Mutating an antibody Fv against ribonuclease VapC

Target, the bacterial ribonuclease VapC: MKYYLDTNICIYFLKGQYSQLLNIIMSHSPADIKISSMVKAELLYGAEKSKKKNENLEKVKKFLLPFEIIPFDDKATVEYSVIRAKMEKTGIVIGPNDLIIAATVLSRSGILVTNNEKEFGRIPGLTVENWLFKQKPNPRI

Starting Fv, with heavy and light chains each numbered sequentially: VH: QITLKESGPTLVKPTQTLTLTCTVSGFSLTSAVIHWIRQPPGKALEWLGVILRSGVAGYNAAFMSRLTITKDNSKNQVVLTMNNMDPVDTATYYCARSPNYYIPFEYWGQGTLVTVSS VL: DIQMTQSPSSLSASVGDRVTITCKASQDIDDSLAWYQQKPGKAPKLLIYDASTRATGVPDRFSGSGYGTDFTFTISSLQPEDIATYFCQQYFSSDLTFGQGTKLEIK

In silico complex, binder last:
Amino acid sequence: MKYYLDTNICIYFLKGQYSQLLNIIMSHSPADIKISSMVKAELLYGAEKSKKKNENLEKVKKFLLPFEIIPFDDKATVEYSVIRAKMEKTGIVIGPNDLIIAATVLSRSGILVTNNEKEFGRIPGLTVENWLFKQKPNPRI
Amino acid sequence: QITLKESGPTLVKPTQTLTLTCTVSGFSLTSAVIHWIRQPPGKALEWLGVILRSGVAGYNAAFMSRLTITKDNSKNQVVLTMNNMDPVDTATYYCARSPNYYIPFEYWGQGTLVTVSS
Amino acid sequence: DIQMTQSPSSLSASVGDRVTITCKASQDIDDSLAWYQQKPGKAPKLLIYDASTRATGVPDRFSGSGYGTDFTFTISSLQPEDIATYFCQQYFSSDLTFGQGTKLEIK
């Protein structure tokens, strides 16, 4: 099972906003966690536009180091065309970056980890999990 | 053929811990999302919690302090543990499968009635 | 929590009648609503999801509609085997909640 983290999940991890998220990510082998190239692009963009650009670029690079980056490749272009056509027929609007992320995950039969499960769950064939829904209280360290 | 079956004690005394097992067939727990739902006699269904493909569990806030949901993928089993049982916890307990967490329950077990009394 | 209020609580109708049950959410849930049928002594059966989509194998006489807070479930021509309790359920929030149910009986 391969888990693809969306951009918001990565940001929550980097900001330390949810301690249960750290525990969950660290409980998985790094080989089972993947990052789409579009998510990497969004993380780098966020760091480039931030006040602490160099510090945040280094944090993003360090976070990504153990994980394989999965490209938007030829297989993913086929998935993109199929899901975009289906979504347009039903009148459902989804962001272009989110389509690219979803297509990448679909092309590898992966699971998308997101807290936006309603929007991503509308994408035909995409399997999603939310690792941030209500958990038992986590005591402070 | 997709099936879910709940098993465990039918009678529990107040303050005791309930352990229920959902045994699944016809699919892999590594690819499934399993929920626990209960129904007190003559009352509405109550969602208890969920365990995701990854093993991440989520709980209804009203029960969170007393609930643990775990699974063993190799045994095709999902286990509900509920501490400090009370007569108001008397209900039929169901496990159910959904395609995703946010999508409703397409496959249900037959349910098991658990009575909590002295 | 999002509260789901069904009406009526019970309903009596004749074979062939059109039956309508309503469900009102305490806040906007878009179309994230399901309808279930539960026969006595049995587990619930999913009929409708996303407010209006019939589940696989569900007869055409069952339909649903609505968006936001007000939802309607309809049986176009009641059959004897439709005696059951019907529930709505929201899945807009992670705390999934159910309506109190509508008991349907044949006159």

Every structure and binding outcome here comes from computation rather than experiment.

1. Light F92Y adds a hydroxyl to a CDR-L3 ring that rests against target K118. Predicted target engagement improves over the starting design, and this mutant becomes the baseline. Y92 only grazes K118, while heavy W47 and light S94 gain contact with target K134, so the benefit may come from a small shift in seating.

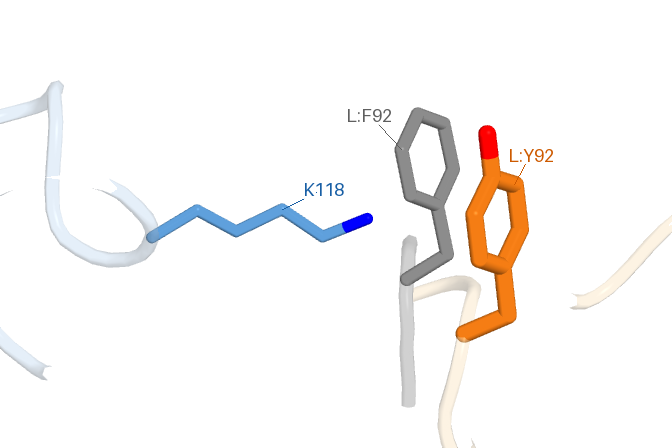
Light F92Y beside target K118, with the old side chain gray, the new one orange and the target blue. In every panel, a dashed line is a polar contact in that particular model; a bond that most other predictions lack is treated as absent in the text.

2. Heavy L52Q changes a CDR-H2 leucine lying against target E129, and heavy Y102R changes a CDR-H3 tyrosine hydrogen-bonded to target E117. The mutant is predicted to outperform the baseline, and both mutations are kept. Q52 still touches E129 and adds a hydrogen bond to the target N130 backbone, while R102 forms a salt bridge with E117. Both plausibly suit this polar, acidic surface, though their contributions are not separated.

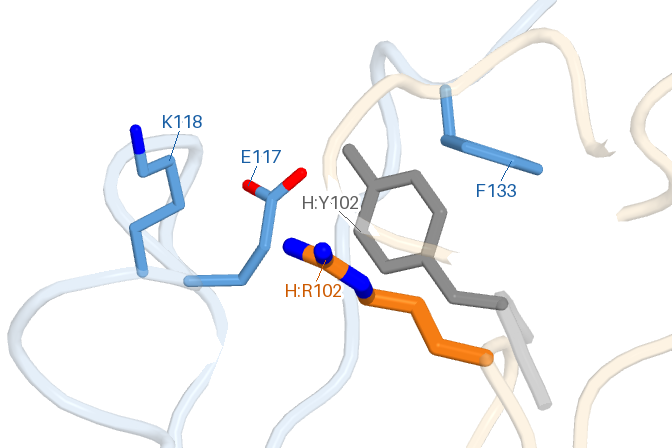
Heavy Y102R with target E117, K118 and F133.

3. Heavy S54L replaces a CDR-H2 serine that touches target Y3 and W131 and hydrogen-bonds with both and with target E129. Modelled binding is far weaker than that of the baseline, which stands. No reliable pose emerges. Leucine lacks the hydroxyl and may be too large for the site.

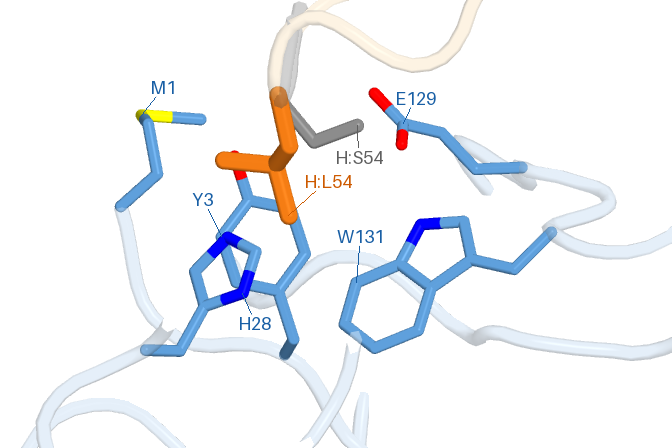
Heavy S54L laid onto the baseline pose, with target Y3, H28, E129 and W131.

4. Heavy V50L enlarges a CDR-H2 residue touching target F133, and heavy N100F replaces a CDR-H3 residue that just brushes target V128. This mutant is expected to bind far worse and is dropped. Its placement is uncertain. Added bulk at either site could crowd the target, but neither mutation can be singled out.

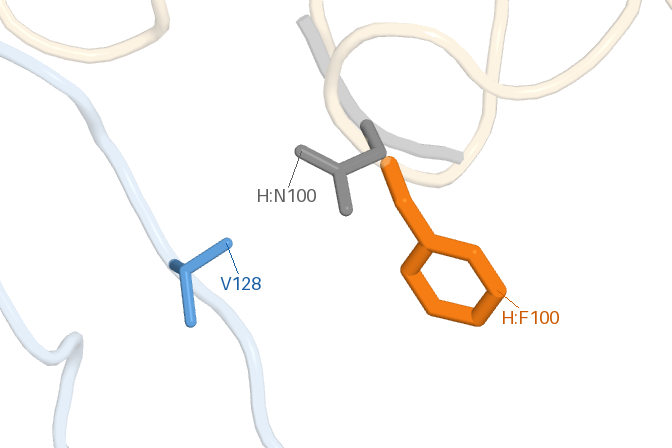
Heavy N100F laid onto the baseline pose, with target V128.

5. Heavy P99F changes a CDR-H3 proline with no lasting target contact, and light Y92D changes the tyrosine grazing target K118. The predicted effect is improved engagement, so both mutations enter the baseline. D92 forms a salt bridge with K118, and F99 lightly touches target L126 and T127. Heavy R53 loses contact with target I111, and heavy S54 loses its backbone hydrogen bond to target Y3. The new charge pair is a plausible contributor, but F99 may share the credit.

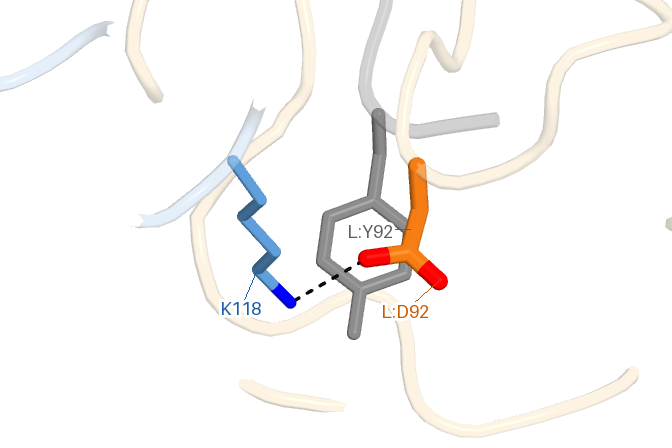
Light Y92D with target K118.

6. Heavy V56E puts an acid in place of a CDR-H2 valine nestled against target I24 and W131. In the model it underperforms the baseline by a wide margin, so valine stays. No dependable pose is found. Burying a charge against these nonpolar side chains is probably costly.

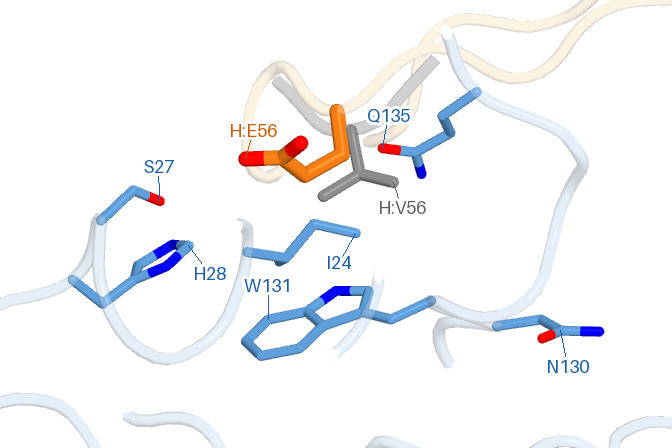
Heavy V56E with target I24, H28, N130 and W131.

7. Heavy V56R changes the same valine, alongside heavy N100S at an asparagine that now sits against target V128 and hydrogen-bonds to its backbone. Computed binding is far weaker than the baseline's, and neither mutation is kept. The bound arrangement is unresolved. Arginine may fit the nonpolar patch poorly, and serine may be too short to reach V128, so either could be responsible.

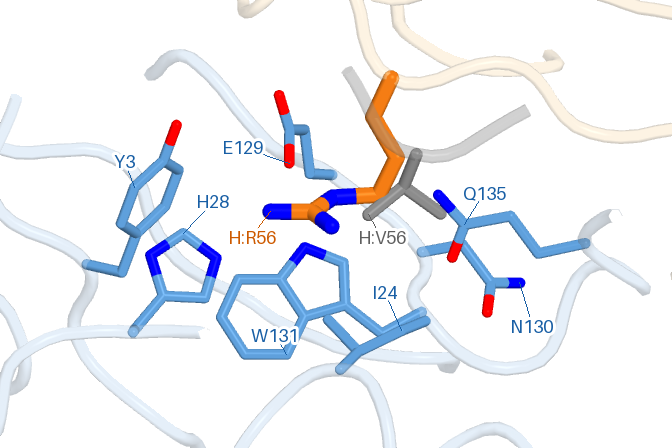
Heavy V56R with target Y3, I24, H28 and W131.

8. Heavy Q52N shortens the glutamine that touches target E129 and hydrogen-bonds to the target N130 backbone. The mutant is predicted to bind far worse, and Q52 remains. The model cannot place it reliably. Since the amide is preserved, the likely problem is reach or orientation.

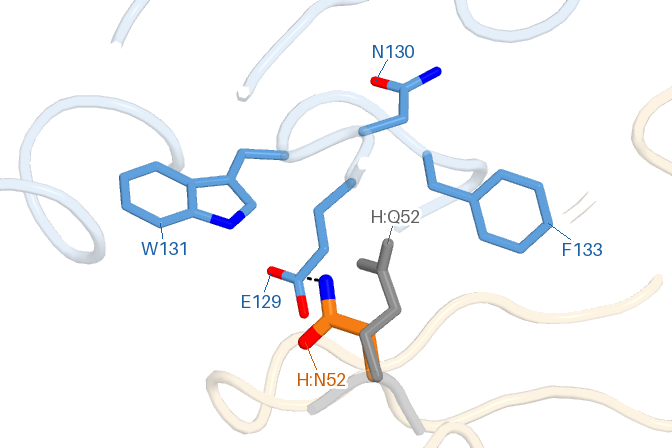
Heavy Q52N with target E129, N130, W131 and F133.

9. Heavy Y59D replaces a CDR-H2 tyrosine that touches target K136 and pairs backbones with target K134. Light D95Y replaces a CDR-L3 aspartate salt-bridged to K134. Predicted engagement is comparable to the baseline, which is retained. D59 only skims K134, Y95 finds no steady partner, and heavy framework residue M64 loses contact with target K134 through K136. Meanwhile heavy R53 meets target M1, and heavy R102 and light D92 settle against target K118. Either these gains offset the losses, or the K134 to K136 stretch contributes little.

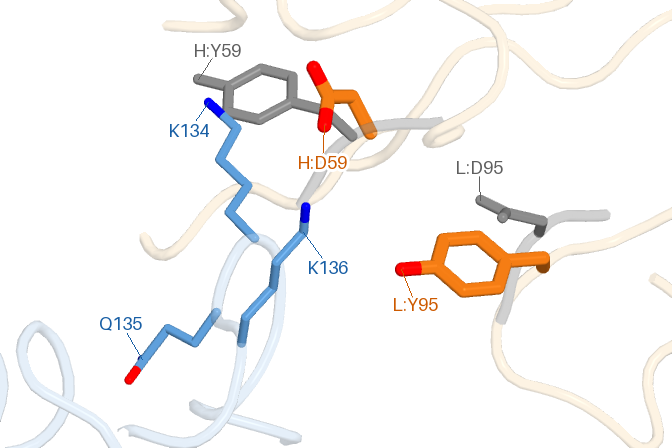
Heavy Y59D and light D95Y with target K134, Q135 and K136.

10. Heavy S54Y replaces the serine touching target Y3 and W131 and hydrogen-bonded to target E129. Heavy R102A trims an arginine that, in this baseline, only brushes target E117 and K118. The mutant is computed to fall far short of the baseline and is discarded. It has no trustworthy pose. Crowding at position 54 would agree with S54L, though losing the arginine's charge may also matter.

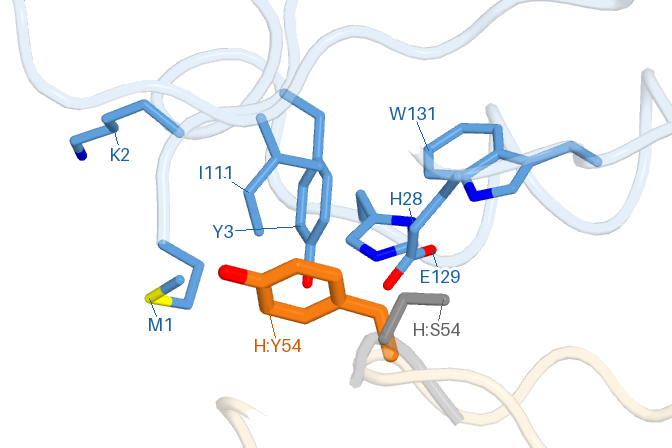
Heavy S54Y laid onto the baseline pose, with target Y3, H28, E129 and W131.

11. Heavy R53Y changes a CDR-H2 arginine that lies along target T127 and makes a backbone hydrogen bond to target E129. Modelled binding is much weaker than the baseline's, so R53 stays. No clear pose results. Tyrosine could in principle keep the backbone bond, which suggests that arginine's charge or flexibility is what counts.

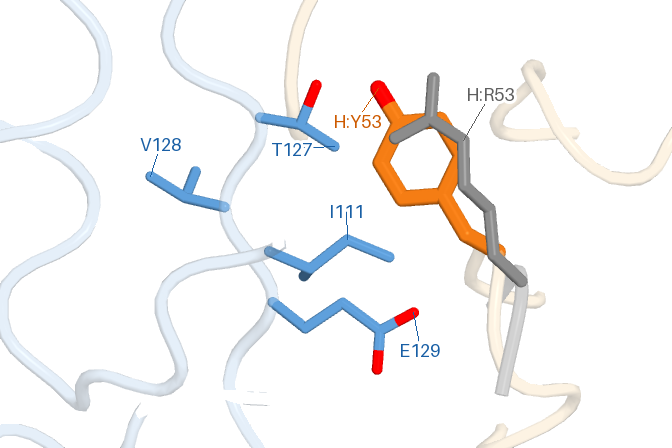
Heavy R53Y with target I111, T127, V128 and E129.

12. Heavy V56F swaps the valine on target I24 and W131 for an aromatic ring. The mutant is expected to bind far worse and is not kept. F56 retains both contacts and also reaches target Q20, N130, L132, F133 and Q135, so the contacts do not explain the result. The larger ring may disturb how the loop sits.

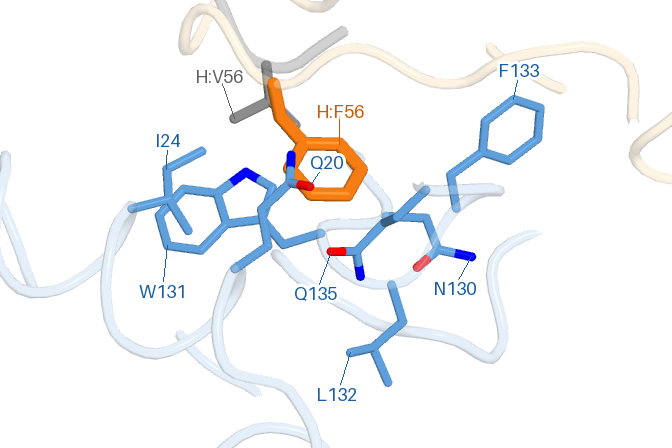
Heavy V56F with target Q20, I24, W131 and F133.

13. Heavy Q52E turns the amide beside target E129, bonded to the target N130 backbone, into a carboxylate. Predicted engagement is sharply reduced, and the baseline holds. The pose is uncertain. Glutamate has the same reach but cannot donate a side-chain hydrogen bond, and it probably repels E129.

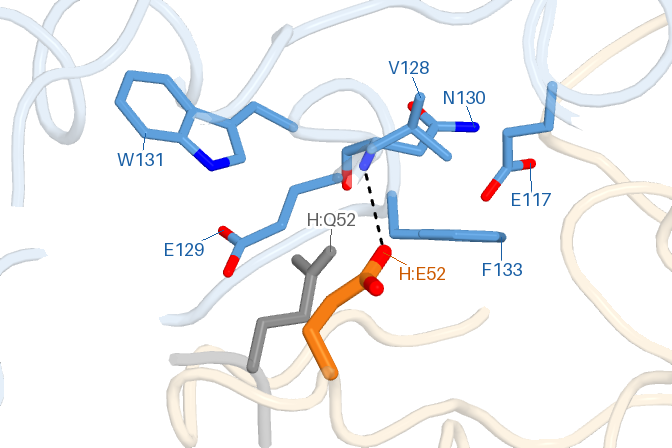
Heavy Q52E with target E117, E129, N130 and F133.

14. Light D30T removes a CDR-L1 acid salt-bridged to target K118. The mutant is predicted to perform like the baseline, and D30 is retained. T30 makes no persistent contact. Light D92 also pairs with K118, which may make this bridge dispensable.

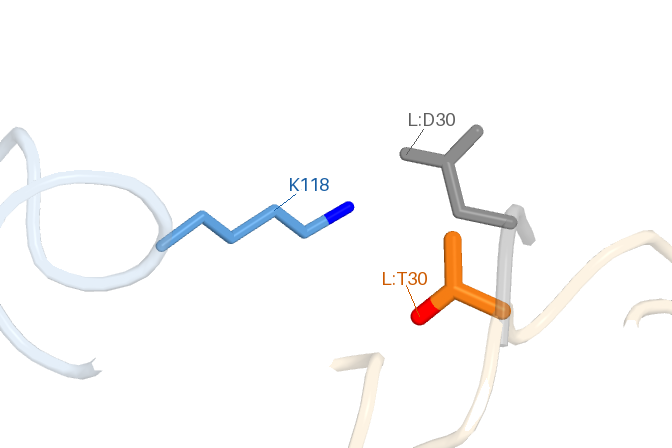
Light D30T with target K118.

15. Heavy S54I puts a branched side chain in place of the serine contacting target Y3, E129 and W131. Computed binding is weaker than the baseline's, so serine stays. I54 touches target Y3, H28 and W131 and makes a backbone hydrogen bond to Y3, but the hydrogen bonds to E129 are gone. Heavy R53 leaves target T127 for a salt bridge with E129. The new contacts apparently do not repay those lost.

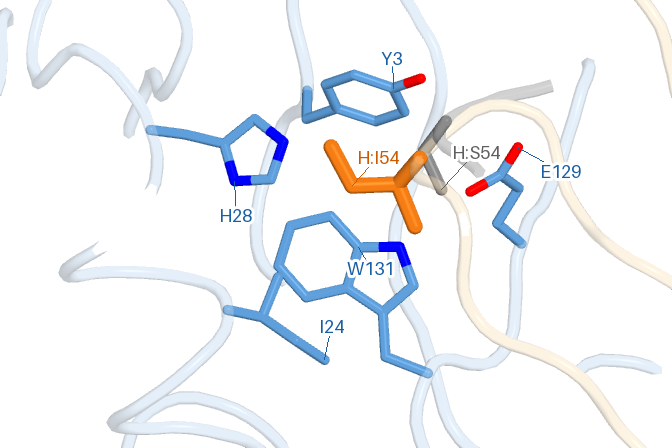
Heavy S54I with target Y3, H28, E129 and W131.

16. Heavy I103H changes a CDR-H3 isoleucine with no stable target contact. The mutant is predicted to bind far better and becomes the baseline. H103 rests on target G121 and hydrogen-bonds to its backbone. Heavy F99 now presses against target G125 and L126, and heavy T30 reaches target M1. Glycine leaves its backbone accessible, and anchoring there probably helps seat the rest of CDR-H3.

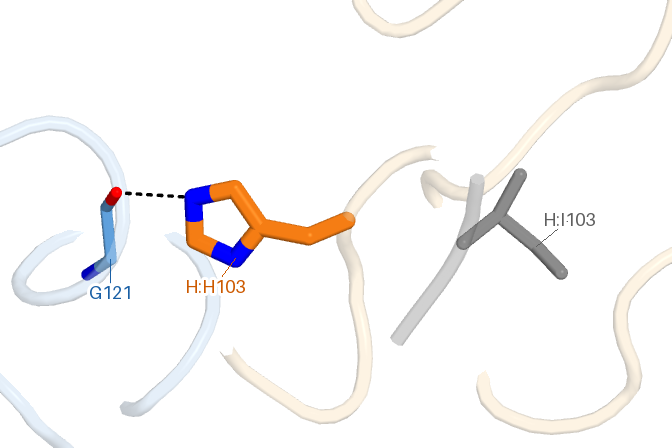
Heavy I103H with target G121.

The best design carries heavy L52Q, P99F, Y102R and I103H, plus light F92D, reached by way of tyrosine. It is predicted to bind far better than the starting Fv, with a confidently modelled interface.

Final Fv: VH: QITLKESGPTLVKPTQTLTLTCTVSGFSLTSAVIHWIRQPPGKALEWLGVIQRSGVAGYNAAFMSRLTITKDNSKNQVVLTMNNMDPVDTATYYCARSFNYRHPFEYWGQGTLVTVSS VL: DIQMTQSPSSLSASVGDRVTITCKASQDIDDSLAWYQQKPGKAPKLLIYDASTRATGVPDRFSGSGYGTDFTFTISSLQPEDIATYFCQQYDSSDLTFGQGTKLEIK

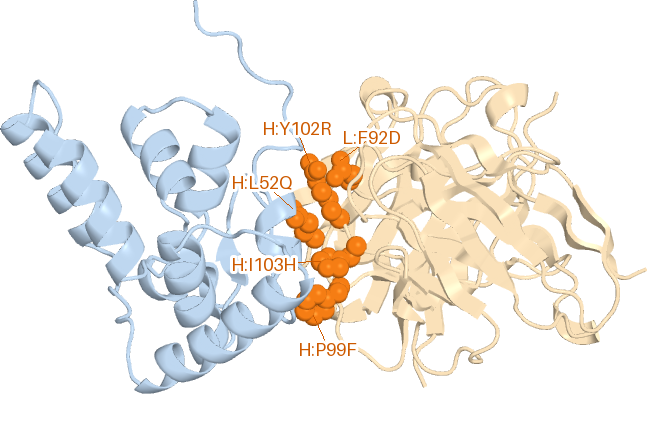
The final complex, with the target pale blue, the binder pale orange and the side chains that differ from the start as orange spheres.

The predictions favor a closely fitted heavy CDR-H2 around target E129 to W131. Heavy 52 does best with glutamine, a neutral amide long enough to reach the target N130 backbone. Heavy 53 favors arginine along target T127, heavy 54 a small hydroxyl for E129, and heavy 56 a compact nonpolar side chain against target I24 and W131. Heavy V50 and, from CDR-H3, heavy Y101 cover target F133.

In CDR-H3, the models favor polar side chains that bond to exposed target backbone: heavy H103 at G121, the largest predicted gain, and heavy N100 at L126 and V128. Heavy F99 against target G125 and L126, and heavy R102 opposite target E117, also fit, although each arrives with a second mutation. Acids at light 30, 31 and 92 complement target K118 and R122, with light 30 replaceable by threonine. Heavy 59 and light 95 tolerate being changed together.

The predictions argue against larger residues at heavy 54, charge or an aromatic ring at heavy 56, tyrosine at heavy 53, and shortening or acidifying the glutamine at heavy 52.